# Reshaping a nanobody against an Alloprevotella DUF2141 protein

Our starting design was a nanobody that sat with all three binding loops, its CDRs, against the strands and neighboring loops of a DUF2141 domain-containing protein from Alloprevotella.

Target: MKKFLFVLICSAWFGLNQMKAQSLTVHIQGIEQDKGKVFVALFNSQETWLKQSFKSLEQDVTGATCTVTFSDLPKGEYAIAIFHDENGNGTMDFGKMGIPIEKFGFSNDAKCVMGPPAFEDAKIVFEKDAESTINLQKVEL

Starting nanobody: QLQLVESGGGLVQAGGSMRLSCAASRNVYAFTMGWHRQAPGKQRELVAKIRFDFTNYADSVKGRFTISRDNTKNTVYLQMNSLKVEDTAVYYCAAFLLGGGRPYWGQGTQVTVSS

Here is the predicted structure of the unmutated complex.
């Protein structure tokens, strides 16, 4: 496009984007059981990390992958925690070992070493429409 | 070590309400917290669990029981409404660390529902 037309288009494009809701799309991979629900919690500060979500979504599992979208997000820092509840109804068999077998994941595929990761390890800086891919993992016994 | 102490159990008439408390010896936000129960001669069963803001319930208690958490007090609650005789059991608090670790159990509190 010509320089003058490019400036006008960029100005209009920025204006439209600033009026538009900004979204974070989360691609969840590593779902081993085609049943139950995936729960996705979005946190917006270190102070609330793993204490109180800013937004949360749930989705029925229909395959090995799942996609959820958080709409209307302000610019800022976020972190995500995910778990897959394979039973979905609380009838999980704890009788033998009392250990849940559910898979979980965190933004940036942040690793669990003797507990959940720090907010800084899972942090996403969000300024405009973005996507994040998170691979679910199991507790190693 | 994490210690869990249940309280609030006792005798209640059918149709009544009761709230159980599970006091933890430290912050348990990173744990999946649960209530289990064991009636005489039966296997221990999950009643309710809470992970972050998400709750799950056994079908037998859905709509009657509510699990909740107060992180400032390191305490998990089970509000039990519309109690039935079949809810009679020892109720145990359990904690499972998110991302690994061994389970922790309280010593239990007796709930008896009389007709």
């Amino acid at each position: 496009m010509k320089k003058f037309l490019f400036v006008l288009i960029c100005s209009a494009w920025f204006g439209l984007n600033q009026m538009k809701a900004q979204s974070l799309t989360v691609h969840i991979q590593g779902i081993e059981q085609d049943k139950g629900k995936v729960f996705v919690a979005l946190f917006n500060s270190q102070e609330t990390w793993l204490k109180q979500s800013f937004k949360s979504l749930e989705q029925d599992v229909t395959g090995a992958t799942c996609t959820v979208t958080f709409s209307d997000l302000p610019k800022g820092e976020y972190a995500i925690a995910i778990f897959h509840d394979e039973n979905g109804n609380g009838t999980m068999d704890f009788g033998k070992m009392g250990i849940p077998i559910e898979k979980f994941g965190f933004s940036n595929d942040a690793k669990c070493v003797m507990g959940p990761p720090a907010f800084e390890d899972a942090k996403i800086v969000f300024e405009k429409d973005a996507e994040s891919t998170i691979n679910l993992q199991k507790v190693e016994l | 070590q994490l210690q869990l102490v249940e309280s609030g159990g006792g005798l209640v008439q059918a149709g009544g309400s009761m709230r159980l408390s599970c006091a933890a010896s430290r912050n348990v936000y990173a744990f999946t917290m649960g209530w289990h129960r064991q009636a005489p001669g039966k296997q221990r069963e999950l009643v309710a669990k809470i992970r972050f803001d998400f709750t799950n319930y056994a079908d037998s208690v859905k709509g009657r029981f509510t699990i909740s958490r107060d992180n400032t007090k390191n305490t998990v609650y089970l509000q039990m409404n519309s109690l039935k005789v079949e809810d009679t059991a020892v109720y145990y608090c359990a904690a499972f660390l998110l991302g690994g670790g061994r389970p922790y159990w309280g010593q239990g509190t007796q709930v008896t529902v009389s007709s």

Numbering runs sequentially along each chain, without an antibody scheme. In CDR1, Tyr29 rested on target Leu50 and Lys51. CDR2 laid Phe52 and Phe54 on an aromatic patch around target Phe83, while its Lys49 and Arg51 paired with target Asp85 and Glu102. In CDR3, Phe96 met target Phe94 and Pro100, and Leu98 met target Phe104 and Phe106.

All structures and outcomes here are model predictions, and experiments might disagree.

## Arg51→Leu + Gly100→Asn

The predicted effect of Arg51→Leu + Gly100→Asn on binding was favorable. Leu51 gave up arginine's two salt bridges but stayed against target Phe83, while Asn100 in CDR3 added glancing contacts with target Met114 and Gly115. Leucine may have suited the aromatic patch better, though either replacement could have been responsible. This mutant became the current lead.

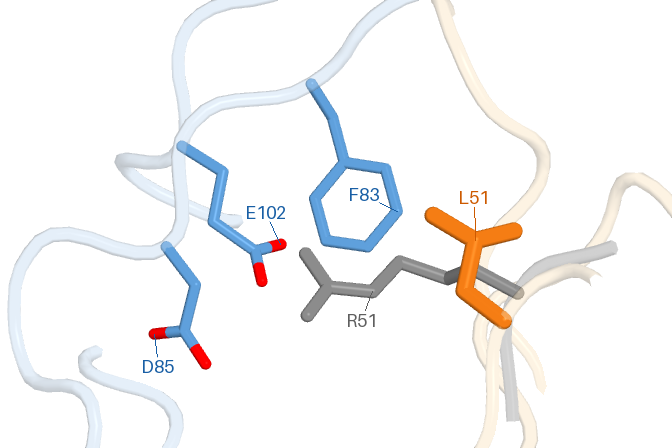
Arg51→Leu beside target Phe83, Asp85 and Glu102, with the old side chain gray, the new one orange and target residues blue. These views use one predicted model apiece and draw its polar contacts as dashes; the description keeps to bonds found in a majority of the models.

## Leu51→Phe + Phe54→Asn

Leu51→Phe + Phe54→Asn fell far behind the current lead in the predictions. Leu51 had touched target Phe83, and Phe54 had covered target Phe39 and Ser56 through Glu58. The mutant could not be placed reliably, so crowding at 51 and lost aromatic packing at 54 remained guesses.

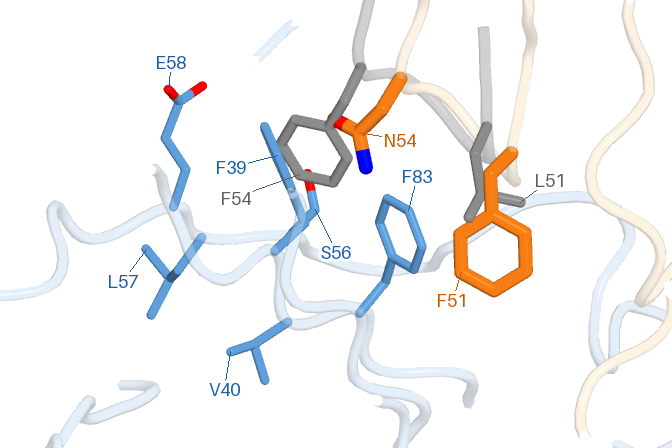
Leu51→Phe + Phe54→Asn near target Phe39, Ser56, Glu58 and Phe83.

## Asn27→Ser + Tyr57→Gly

The modeled complex suggested that Asn27→Ser + Tyr57→Gly loosened binding. Asn27 in CDR1 had leaned on target Lys51, and Tyr57 in CDR2 had grazed target Asn89 and Gly90; neither smaller residue held a lasting contact. The nanobody shifted, gaining contacts elsewhere but pulling Tyr29 away from target Phe43, Gln52 and Ser53.

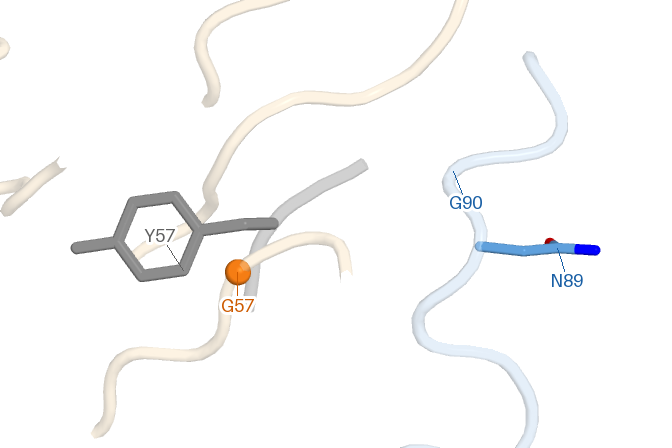
Tyr57→Gly beside target Asn89 and Gly90.

## Phe96→Val

With Phe96→Val, predicted binding went sharply upward. The CDR3 ring had lain against target Met92, Phe94 and Pro100, whereas valine met target Ile99. Perhaps a compact hydrophobic side chain fitted this stretch more comfortably, although the contacts alone did not explain so large a gain. Val96 joined the current lead.

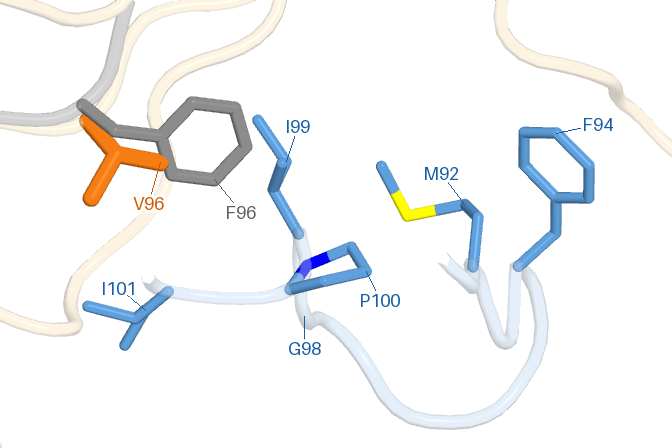
Phe96→Val among target Met92, Phe94, Ile99 and Pro100.

## Phe54→Tyr

The computed effect of Phe54→Tyr on binding was detrimental. Tyrosine gained a hydrogen bond to target Asp85 but lost target Ser56 and Leu57. That aspartate already had partners in binder Lys49 and Asn56, so another bond may not have repaid the cost of stripping water from the hydroxyl.

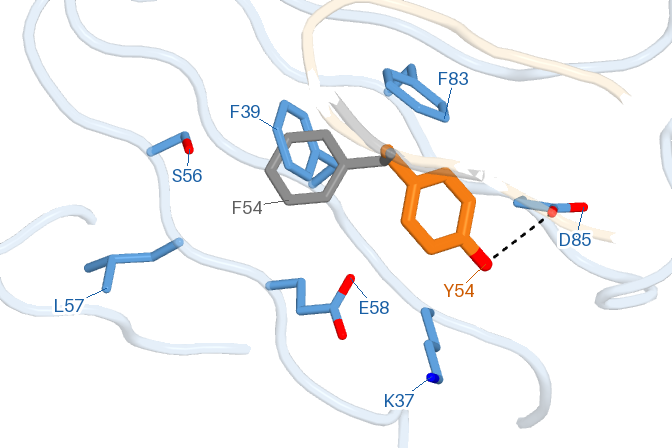
Phe54→Tyr near target Phe39, Ser56, Leu57 and Asp85.

## Lys49→Thr + Pro103→Asn

Lys49→Thr + Pro103→Asn was predicted to underperform the current lead badly, and no dependable arrangement emerged. Lys49 had formed salt bridges with target Asp85 and Glu102, which a short, neutral threonine cannot do. That seemed the likelier cause, since Pro103 in CDR3 had only skimmed target Met97 through Ile99, but neither replacement was tested alone.

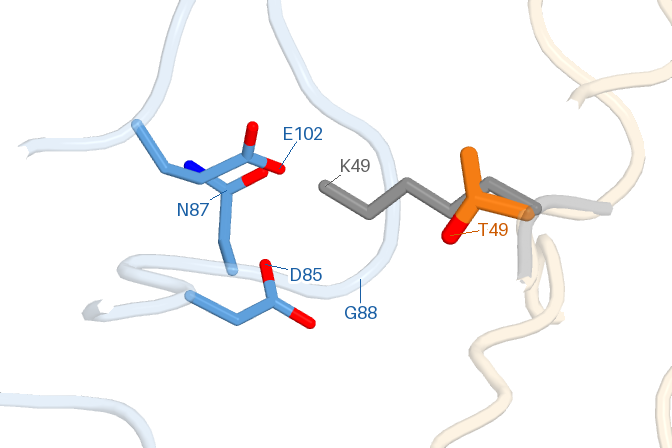
Lys49→Thr overlaid on the earlier pose, near target Asp85 and Glu102.

## Asn100→Ile

Modeling suggested that Asn100→Ile greatly weakened binding. Asparagine had hydrogen-bonded to the backbone of target Met114; isoleucine settled against target Phe104 and Val139 instead. Added hydrophobic contact was no guarantee of improvement, and this branched side chain may have suited the loop poorly.

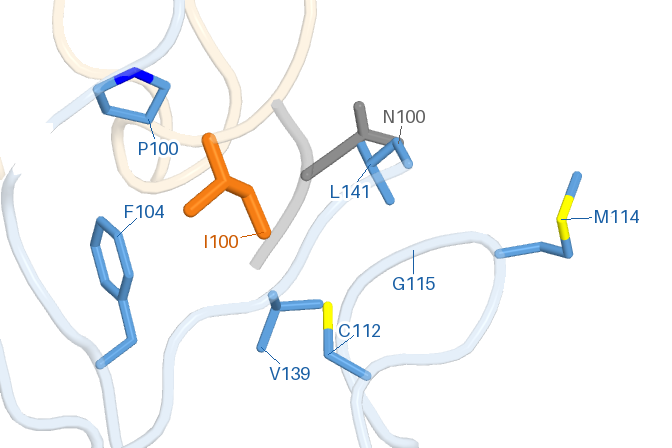
Asn100→Ile among target Phe104, Met114 and Val139.

## Asp53→Gln + Gly99→His

Asp53→Gln + Gly99→His sent predicted binding steeply downward, leaving the complex uncertain. Asp53 in CDR2 had only brushed target Ser53, while Gly99 in CDR3 had lightly touched target Phe104, Cys112, Gly115 and Val139. There may have been no room for histidine.

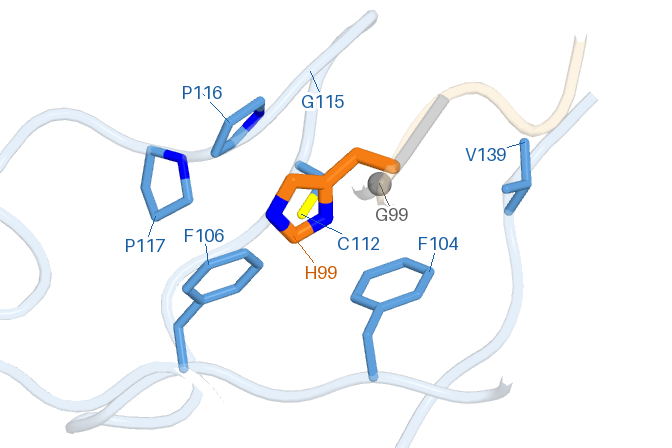
Gly99→His overlaid on the earlier pose, near target Phe104, Cys112 and Gly115.

## Tyr29→Arg + Phe52→Tyr

The predicted effect of Tyr29→Arg + Phe52→Tyr was strongly detrimental, with no trustworthy placement. Tyr29 had covered target Phe43 and Leu50 through Gln52 and hydrogen-bonded to target Ser53. Phe52 had nestled among target Ala41, Phe43, Leu50, Ala81 and Phe83. Either the new charge or the new hydroxyl could have upset this largely hydrophobic packing.

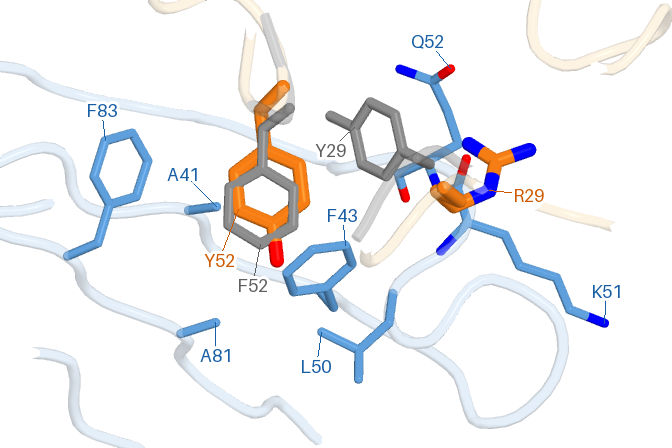
Tyr29→Arg + Phe52→Tyr overlaid on the earlier pose, near target Phe43, Leu50 and Phe83.

## Gly99→Arg + Pro103→Tyr

Gly99→Arg + Pro103→Tyr trailed the current lead by a wide computed margin. Both original CDR3 residues had made only faint contacts, and the mutant gave no reliable complex. As with histidine, bulk at 99 may have crowded target Phe104 and Cys112, although losing proline could also have reshaped the loop.

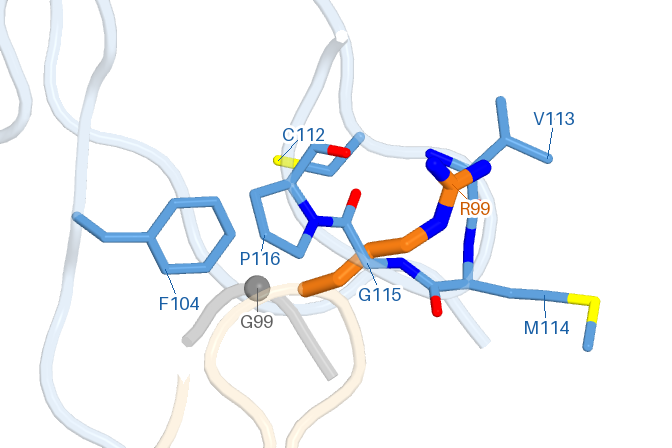
Gly99→Arg overlaid on the earlier pose, near target Phe104, Cys112 and Met114.

## Asn56→Asp + Asn100→Gly

The modeled complex suggested that Asn56→Asp + Asn100→Gly left binding about unchanged. In CDR2, a hydrogen bond to target Asp85 gave way to neighboring negative charges, and Gly100 lost the bond to target Met114. Binder Leu46 picked up target Met92, but the contacts did not readily explain this tolerance. Neither replacement was kept.

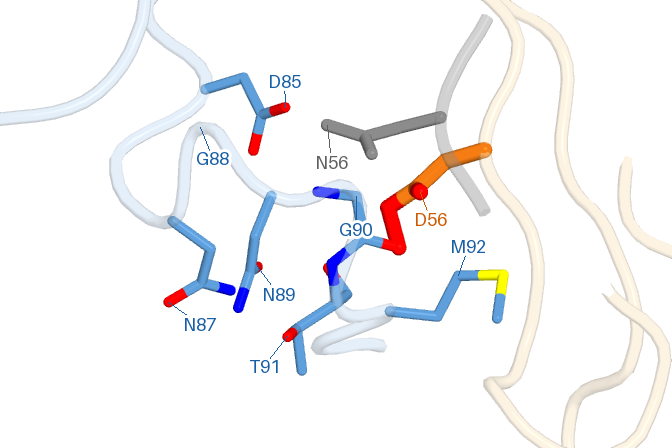
Asn56→Asp beside target Asp85 and Gly88.

## Tyr29→Arg + Leu98→Tyr

With Tyr29→Arg + Leu98→Tyr, expected binding dropped sharply, and the nanobody's position became uncertain. Arginine again removed the ring lying on target Phe43, while tyrosine may have been too large or polar for Leu98's place against target Phe104 and Phe106. Their effects could not be separated.

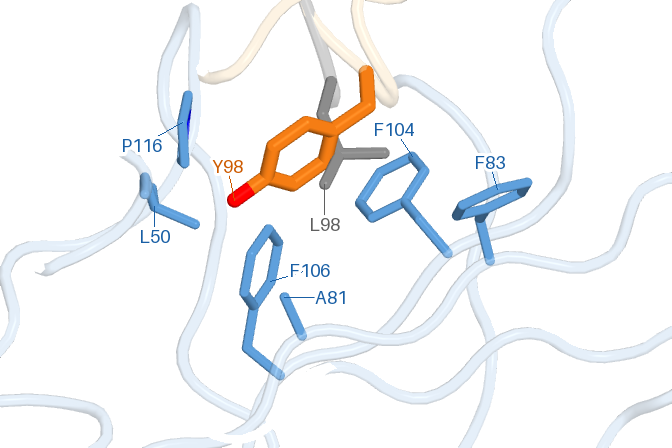
Leu98→Tyr overlaid on the earlier pose, near target Phe83, Phe104 and Phe106.

## Ala58→Pro + Asn100→Ser

The computed effect of Ala58→Pro + Asn100→Ser was favorable. Position 58 in CDR2 had no persistent target contact before or after, and Ser100 traded the bond to target Met114 for light touches on target Gly115 and Val139. These contacts did not explain the gain, though proline might have stiffened the backbone. Both replacements entered the current lead.

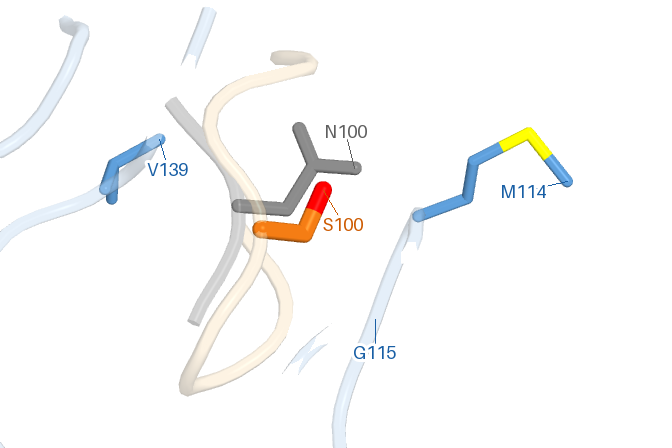
Asn100→Ser near target Met114, Gly115 and Val139.

## Tyr29→Val + Asn56→Glu

Tyr29→Val + Asn56→Glu greatly underperformed the current lead in the predictions. Valine reached only target Leu50, abandoning target Phe43 and Lys51 through Ser53. Glu56 bonded to the backbone of target Gly90 but brought negative charge near target Asp85, and the nanobody moved. Since an acid at 56 had been tolerated earlier, the lost ring seemed the stronger suspect.

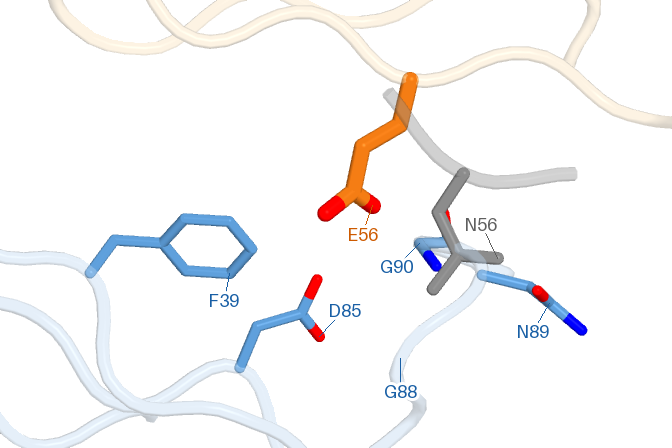
Asn56→Glu beside target Asp85 and Gly90.

## Tyr29→Phe + Ala30→Tyr

Modeling suggested that Tyr29→Phe + Ala30→Tyr loosened binding severely, with no convincing fit. Phenylalanine lacked the hydroxyl of Tyr29, a residue that had hydrogen-bonded to target Ser53. Next door in CDR1, tyrosine may have overfilled Ala30's spot against target Leu50.

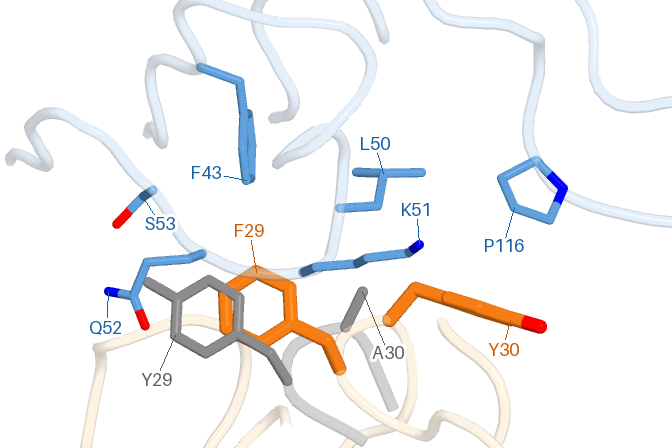
Tyr29→Phe + Ala30→Tyr near target Phe43, Leu50, Ser53 and Pro116.

## Gly101→Lys

For Gly101→Lys, the direction of predicted binding was downward. In CDR3, lysine pressed against target Val139, which glycine had merely grazed. Bringing a charge toward that hydrophobic surface may have cost more than the contact returned.

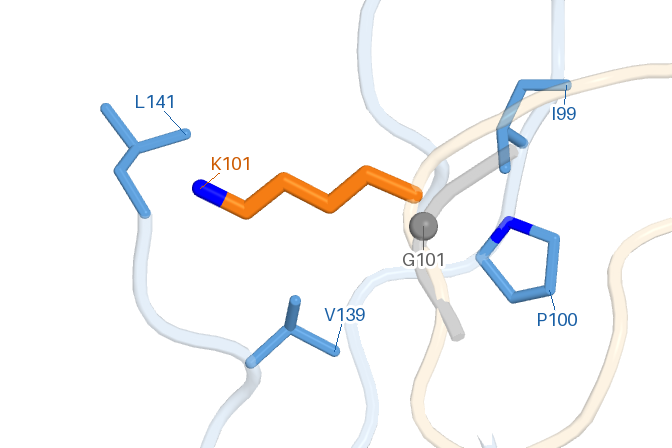
Gly101→Lys near target Val139 and Leu141.

## Tyr29→Phe + Gly101→Pro

The predicted effect of Tyr29→Phe + Gly101→Pro was roughly neutral. Phe29 lost the hydrogen bond to target Ser53 but kept the ring's contacts and added target Leu50, while uncharged Pro101 met target Val139 and Leu141. Unless these replacements offset each other, this pointed to Ala30→Tyr as the earlier problem. The current lead stayed.

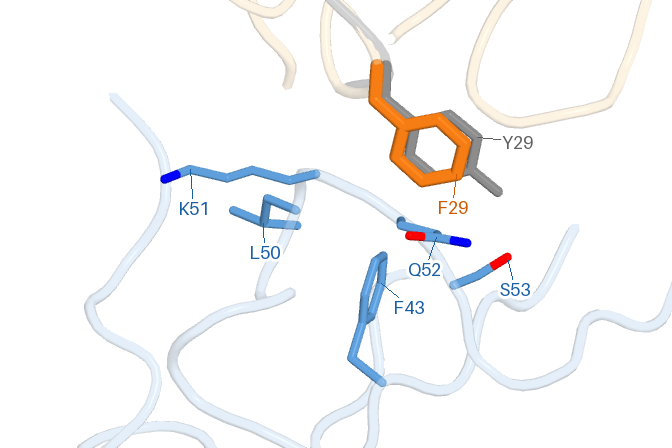
Tyr29→Phe among target Phe43, Leu50, Lys51, Gln52 and Ser53.

## Arg51→Leu + Ala58→Pro + Phe96→Val + Gly100→Ser

The best design carried these four replacements. It was predicted to bind far better than the start, with a confidently modeled interface.

Final nanobody: QLQLVESGGGLVQAGGSMRLSCAASRNVYAFTMGWHRQAPGKQRELVAKILFDFTNYPDSVKGRFTISRDNTKNTVYLQMNSLKVEDTAVYYCAAVLLGSGRPYWGQGTQVTVSS

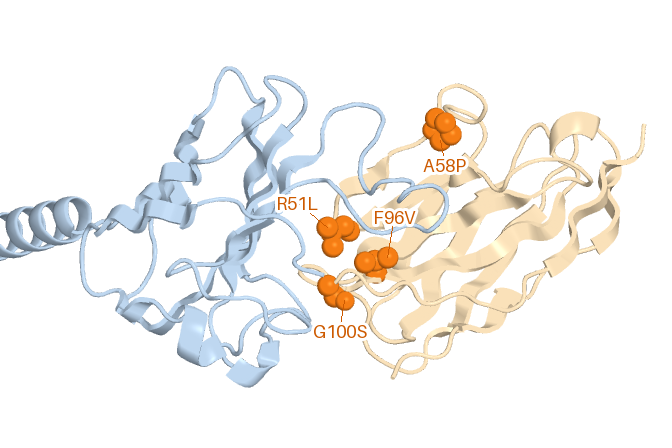
The final complex, with the target pale blue, the nanobody pale orange and the changed side chains as orange spheres.

So what did this target want? The predictions favored hydrophobic cover for its aromatic strands: binder Leu51, Phe52 and Phe54 around target Phe83, and binder Leu98 on target Phe104 and Phe106. Around that core, they favored an aromatic ring at binder position 29 against target Phe43, and binder Lys49 paired with target Asp85, supported by a seemingly less essential Asn56. The clearest single gain came from compact valine at binder position 96.

On the nanobody, the predictions argued against tyrosine at 54, isoleucine at 100 and lysine at 101. More tentatively, because the evidence came from paired replacements, they favored keeping Ala30 and Gly99 small and leaving Pro103 in place.